Q: The target is a bacteriophage protein from Serratia.

Target sequence: MIISEIPLTPNNQRFRISLGGKVVNMCIQWRGVAGWTLDLTDEAGGAMAYGLPLVPGRDLLGQFRHLGINGMLVVASDVTAEEYPTKDNLGIGSHLYFVEV

Starting nanobody, numbered sequentially: EVQLVESGGGLVQPGGSLRLSCAASGYTVSNFITGWYRQAPGKGREFVAAILRSGLLLYADSVKGRFTISRDNSKNTVYLQMNSLRAEDTAVYYCAAQEIGRSSKDYWGQGTQVTVSS

Here is the predicted structure of the unmutated complex.
Amino acid sequence: MIISEIPLTPNNQRFRISLGGKVVNMCIQWRGVAGWTLDLTDEAGGAMAYGLPLVPGRDLLGQFRHLGINGMLVVASDVTAEEYPTKDNLGIGSHLYFVEV
Amino acid sequence: EVQLVESGGGLVQPGGSLRLSCAASGYTVSNFITGWYRQAPGKGREFVAAILRSGLLLYADSVKGRFTISRDNSKNTVYLQMNSLRAEDTAVYYCAAQEIGRSSKDYWGQGTQVTVSS
């Protein structure tokens, strides 16, 4: 699997996931005006990245190469490259992808 | 049946350009994520570029600014324009397509050799 969708719902959620062979805890939260955000912690609960906004069209991990995650996290809607995920469409009409590099 | 056929590879000098083509049949390129991967001798396959269904373009950091992926829906073809080529770009380039959100099914072309040598 070269590009995979991380299955999300339009709800606050936490789950464990393997990204490019590294196991992390992922937390997705709706923060109102700030929109959807992403937190990553390691298996032991240690902080890796907090409060990453789900900005469409960029690698959310672009400034976090030191975390040892061999891939990119990218948000895109089904409709346009620039559409932010809405409160109700996360995982439905907008998606979080992991791109293995 | 899904088929991907790469073309456009060859030998080029450093600083030169090549355009790779991935002609698709058995699916519509706008309905899939299509991308380019490459594999140098003795190395693992690495991501180069992809175009998502929405038209979003993704690039590996190593090629950003030098390579451009594009899609021509009328020809059911995805292109990789490679500029400012370097010896490190030497590899077999593969086109790949996948349907996101449902299947682990990946489709791969046969590969096309790109050699950058003075």
């Amino acid at each position: 699997m070269i590009i995979s969708e991380i299955p999300l719902t339009p709800n606050n959620q936490r789950f464990r996931i393997s990204l490019g062979g590294k196991v992390v805890n992922m937390c997705i939260q709706w923060r109102g005006v700030a929109g959807w955000t992403l937190d990553l912690t390691d298996e032991a609960g240690g902080a890796m990245a907090y409060g990453l906004p789900l900005v469409p069209g960029r690698d959310l991990l672009g400034q976090f190469r030191h975390l040892g995650i061999n891939g990119m996290l990218v948000v895109a809607s089904d409709v346009t490259a620039e559409e932010y995920p809405t409160k109700d469409n996360l995982g439905i009409g907008s998606h979080l992808y992991f791109v293995e590099v | 049946e899904v088929q991907l056929v790469e073309s456009g590879g060859g030998l080029v000098q450093p600083g030169g350009s090549l355009r790779l083509s991935c002609a698709a049949s058995g699916y519509t390129v706008s309905n899939f994520i299509t991308g380019w991967y490459r594999q140098a001798p003795g190395k693992g396959r690495e991501f180069v570029a992809a175009i998502l269904r929405s038209g979003l373009l993704l690039y590996a950091d190593s090629v950003k600014g030098r390579f451009t992926i594009s899609r021509d829906n009328s020809k059911n073809t995805v292109y990789l324009q490679m500029n400012s080529l370097r010896a490190e770009d030497t590899a077999v380039y593969y086109c790949a397509a996948q349907e996101i959100g449902r299947s682990s099914k990946d489709y791969w072309g046969q590969g096309t050799q790109v050699t950058v040598s003075s």

A: Every structure here is computed, and each stated effect on binding comes from a calculation rather than an experiment.

Q: What do the binder mutations L52Y and D106F do together?

A: The pair ranks far lower than the start, which remains the reference. Leu52 in CDR2 rests against the target's Tyr97, while Asp106 in CDR3 only grazes the target's Met1 and Ile2. With both enlarged, no reliable binding pose emerges, so neither can be singled out.

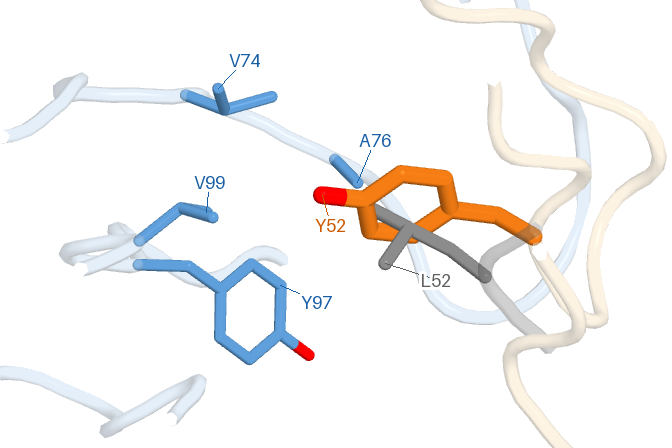
L52Y near the target's Val74, Ala76, Tyr97 and Val99, with the old side chain gray, the new one orange and target residues blue. Each close-up shows one of several predicted models, with close polar atoms joined by dashes; the text counts only contacts that most of the models share.

Q: What about A96I, at the base of CDR3?

A: It is predicted to be neutral and is not kept. Ala96 has no lasting contact, and isoleucine just brushes the target's Ile2. The binder's Tyr37 gains a hydrogen bond to the backbone of target Glu100, without evident benefit.

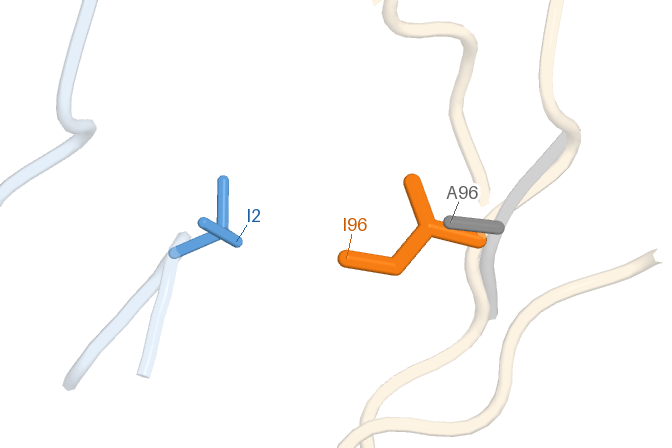
A96I beside the target's Ile2.

Q: And Q98M with S103L, both in CDR3?

A: The ranking hardly moves, so the reference stays. Gln98 lies against the target's Ile3 and hydrogen-bonds to its backbone; methionine keeps only the packing. Leu103 loses serine's faint contact with target Met1. The hydrogen bond seems dispensable in this combination.

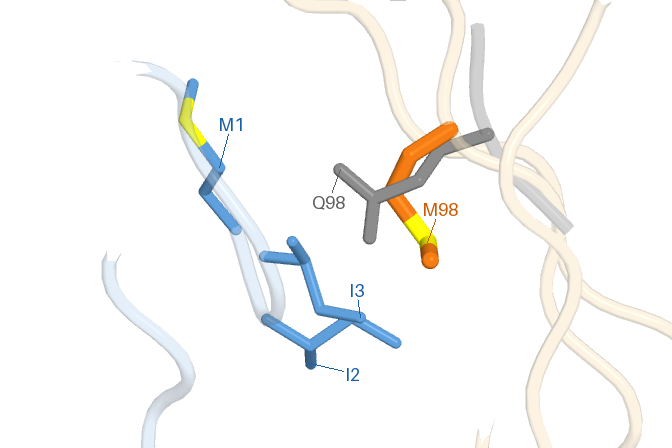
Q98M with the target's Met1, Ile2 and Ile3.

Q: How does Q98Y fare?

A: The calculation disfavors it. Glutamine's hydrogen bond and packing at target Ile3 give way to a complex with no dependable pose. A rigid ring may fit less easily here than a flexible chain.

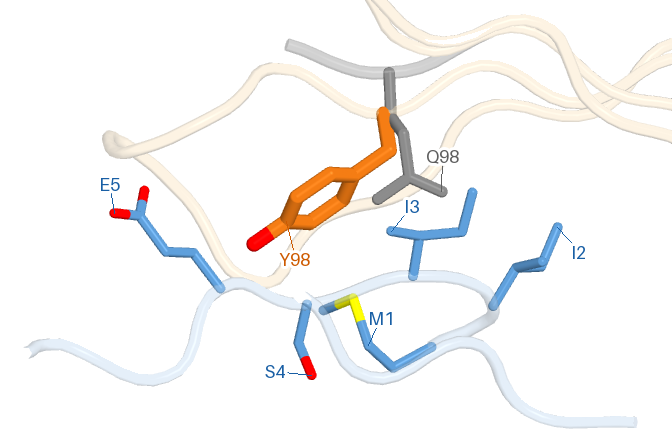
Q98Y alongside target residues Met1 to Glu5.

Q: What does I100V do in CDR3?

A: It ranks about level and is set aside. Ile100 leans on the target's Tyr97, whereas valine, one carbon smaller, scarcely reaches it. That contact apparently contributes little.

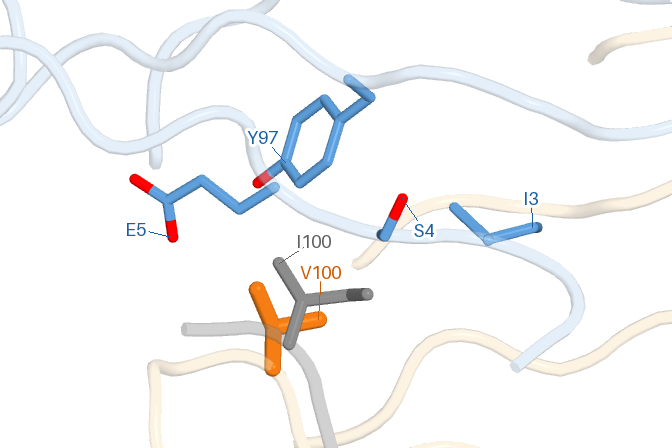
I100V near the target's Ile3, Ser4, Glu5 and Tyr97.

Q: The next step combines S54G and L57T in CDR2. What happens?

A: The design ranks far higher and becomes the reference. Ser54 sits against the target's Thr80; Gly54 instead forms a backbone-to-backbone hydrogen bond with target Ala81. Glycine's flexibility and lack of a side chain may let the two loops meet. Neither leucine nor threonine at 57 makes steady contact, but the mutations are not tested separately, so the credit stays with the pair.

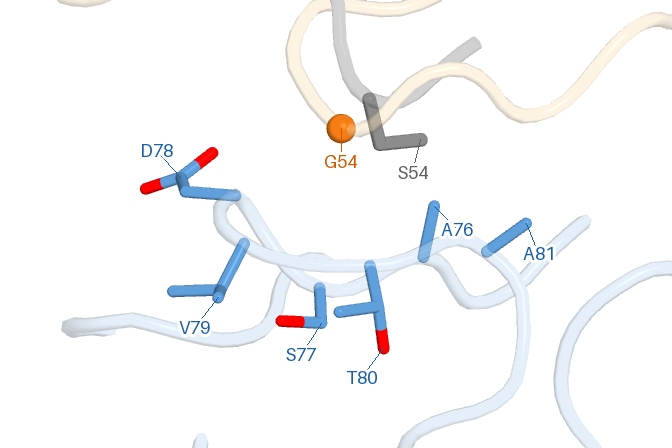
S54G beside target residues Ala76 to Ala81.

Q: What about R102D in CDR3?

A: This charge reversal is predicted to be deleterious and is dropped. Neither arginine nor aspartate holds a contact with the target, so the contacts leave the decline unexplained.

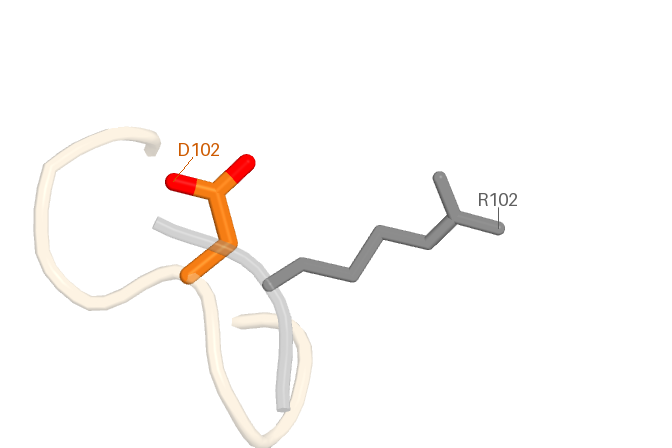
R102D, with no target residue close enough to draw.

Q: How do Y59L in CDR2 and Q98S in CDR3 compare with the reference?

A: Together they rank lower. Tyr59 lightly touches the target's Met72, which leucine does not. Ser98, shorter than glutamine, loses the backbone hydrogen bond to target Ile3 and only skims that residue. The bond from binder Gly54 to target Ala81 also disappears, so several losses could contribute.

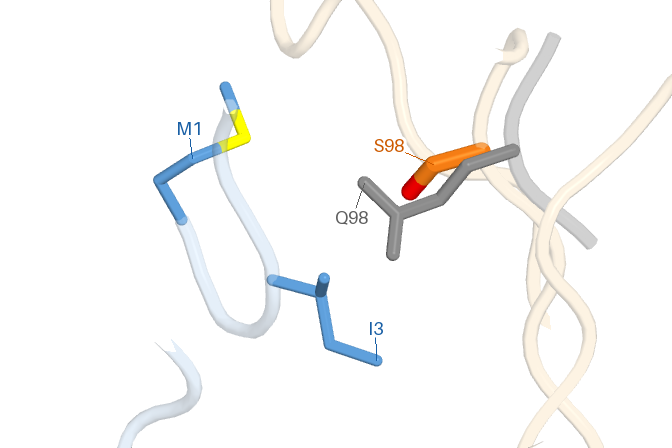
Q98S with the target's Met1 and Ile3.

Q: And Y59V alone?

A: It is disfavored. Valine loses the light contact with target Met72, although binder Arg53 gains a hydrogen bond to target His95 and binder Ile100 settles against target Tyr97. These contacts explain the result poorly; perhaps tyrosine helps support the binder's own shape.

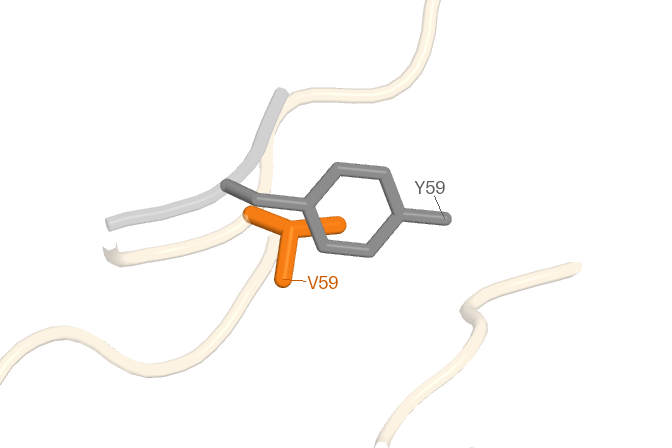
Y59V, with no target residue near enough to show.

Q: What comes of L52V in CDR2 with S103I in CDR3?

A: The calculation strongly disfavors them. In the reference, Leu52 meets the target's Tyr97 and Ser103 has no stable contact; the mutant has no trustworthy pose. Valine may be too short to cover that surface, though Ile103 could also be responsible.

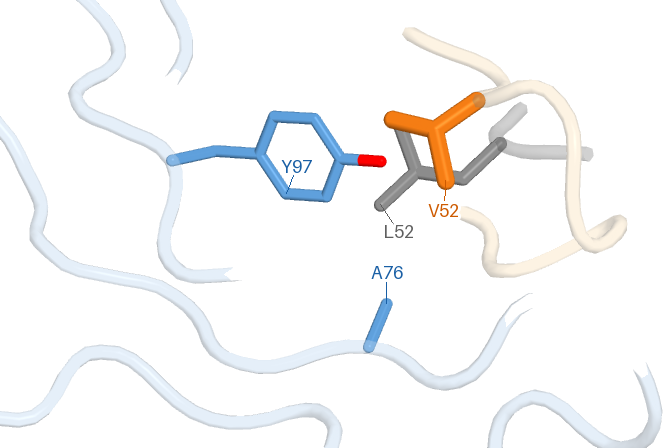
L52V near the target's Ala76 and Tyr97.

Q: What does D106Y do in CDR3?

A: It ranks lower. In this reference Asp106 rests on the target's Met1, while tyrosine merely grazes target Ile2 and Ile3. The salt bridge from binder Asp61 to target Arg65 is lost too, suggesting that the ring shifts how the nanobody sits.

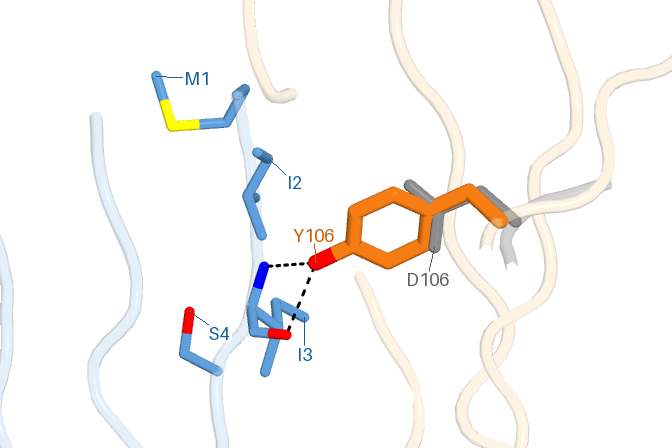
D106Y alongside target residues Met1 to Ser4.

Q: How about L52F in CDR2?

A: It is predicted to be beneficial, and the reference now includes it. Phenylalanine keeps leucine's contact with target Tyr97 and adds target Ala76. The binder's Leu58 also gains packing with target Met72 and Val99, and its Ile100 with target Tyr97. A broad nonpolar ring probably covers these hydrophobic strands more fully.

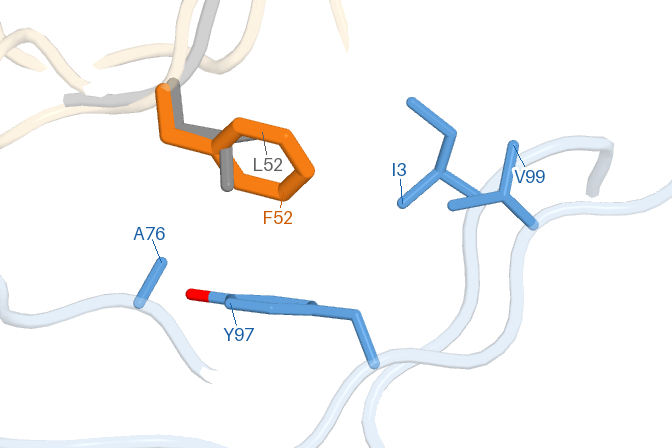
L52F among the target's Ile3, Ala76, Tyr97 and Val99.

Q: What follows from F52Y with G55S, both in CDR2?

A: A large fall in rank, so neither is kept. Phe52 lies on the target's Ala76 and Tyr97, and Gly55 brushes target Ala81, but the mutant cannot be placed with confidence. Tyrosine's hydroxyl might be buried without a partner, or serine might strain the turn.

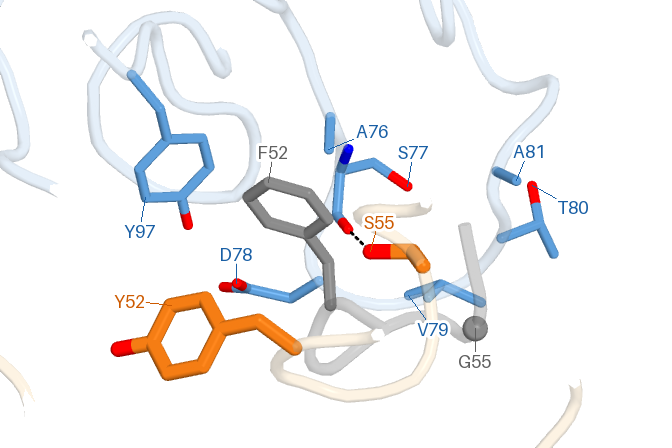
G55S and F52Y near target residues Ala76 to Ala81 and Tyr97.

Q: And I33L in CDR1 with Q98Y in CDR3?

A: The combination is predicted to be strongly deleterious. Leu33 retains isoleucine's contacts with target Ile3 and Tyr97. Tyr98 loses the hydrogen bond to target Ile3 and only skims it and Met1. Binder Trp108 leaves target Ile2, while binder Tyr37, Phe52 and Arg53 gain packing with target Met1, Val74 and Asp78, respectively. Q98Y is a likely contributor, being disfavored alone on the starting design, but I33L is not cleared.

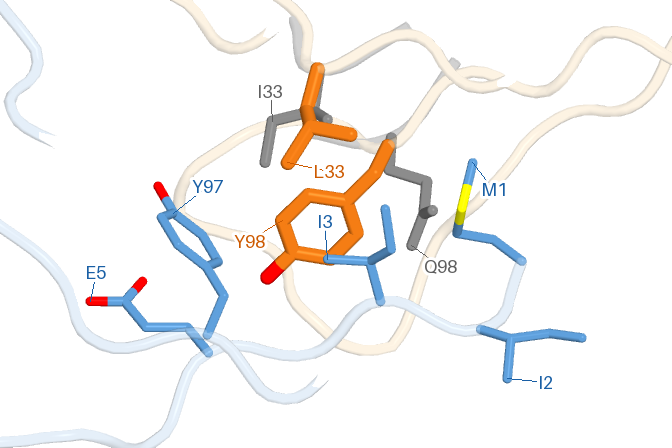
Q98Y and I33L with the target's Met1, Ile2, Ile3, Glu5 and Tyr97.

Q: What about F52Y with G54K in CDR2?

A: This pair ranks far below the reference. No reliable pose remains to show position 52 against target Ala76 and Tyr97, or position 54 bonded to target Ala81. Lysine could crowd that close backbone approach. Every design with Tyr52 falls sharply, which casts suspicion on the hydroxyl, but each carries a second mutation.

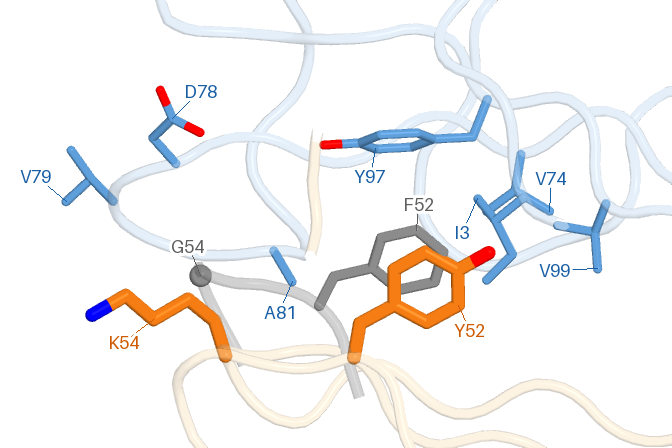
G54K and F52Y near the target's Ile3, Val74, Asp78, Val79, Ala81, Tyr97 and Val99.

Q: How does L56V in CDR2 fare?

A: The calculation favors it, making it the new reference. Leu56 contacts the target's Pro56, Gly57, Ala76 and Ala81. Valine gives up Pro56 but keeps the others, and binder Phe52 now reaches target Val74. The smaller side chain may let the loop sit more snugly.

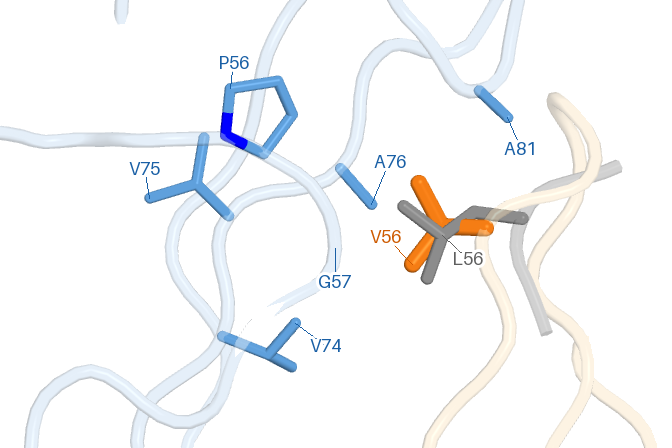
L56V among the target's Pro56, Gly57, Val74, Val75, Ala76 and Ala81.

Q: Which design ranks highest overall?

A: The one carrying L52F, S54G, L56V and L57T, all in CDR2. It ranks far above the start, and its interface is predicted with confidence.

Final sequence: EVQLVESGGGLVQPGGSLRLSCAASGYTVSNFITGWYRQAPGKGREFVAAIFRGGVTLYADSVKGRFTISRDNSKNTVYLQMNSLRAEDTAVYYCAAQEIGRSSKDYWGQGTQVTVSS

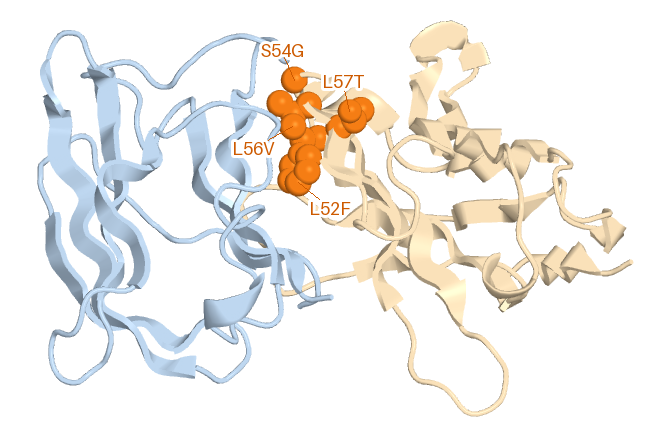
The whole final complex, with the target pale blue, the binder pale orange and side chains that differ from the start as orange spheres.

Q: What does this target want from a binder?

A: The predictions favor nonpolar coverage of its strands. Binder Phe52 spans target Ile3, Val74, Ala76 and Tyr97, supported by Ile33 on Ile3 and Tyr97. Binder Phe47 and Leu58 both meet target Met72 and Val99, while binder Tyr37 and Trp108 cover target Ile2. Near target Ala81, compact side chains are favored: valine at binder position 56, and glycine at 54 with its backbone hydrogen bond, introduced together with Thr57.

Polar contacts complete the modelled interface. Binder Arg53 and Asp61 form salt bridges with target Asp78 and Arg65, respectively, and binder Gln98 bonds to the backbone of target Ile3. Methionine at 98 is tolerated alongside Leu103.

In the binder, the predictions argue against tyrosine at 98 or 106, valine at 59 and aspartate at 102. Tyrosine or valine at 52, lysine at 54 and serine at 55 also call for caution, though each is seen only with another mutation.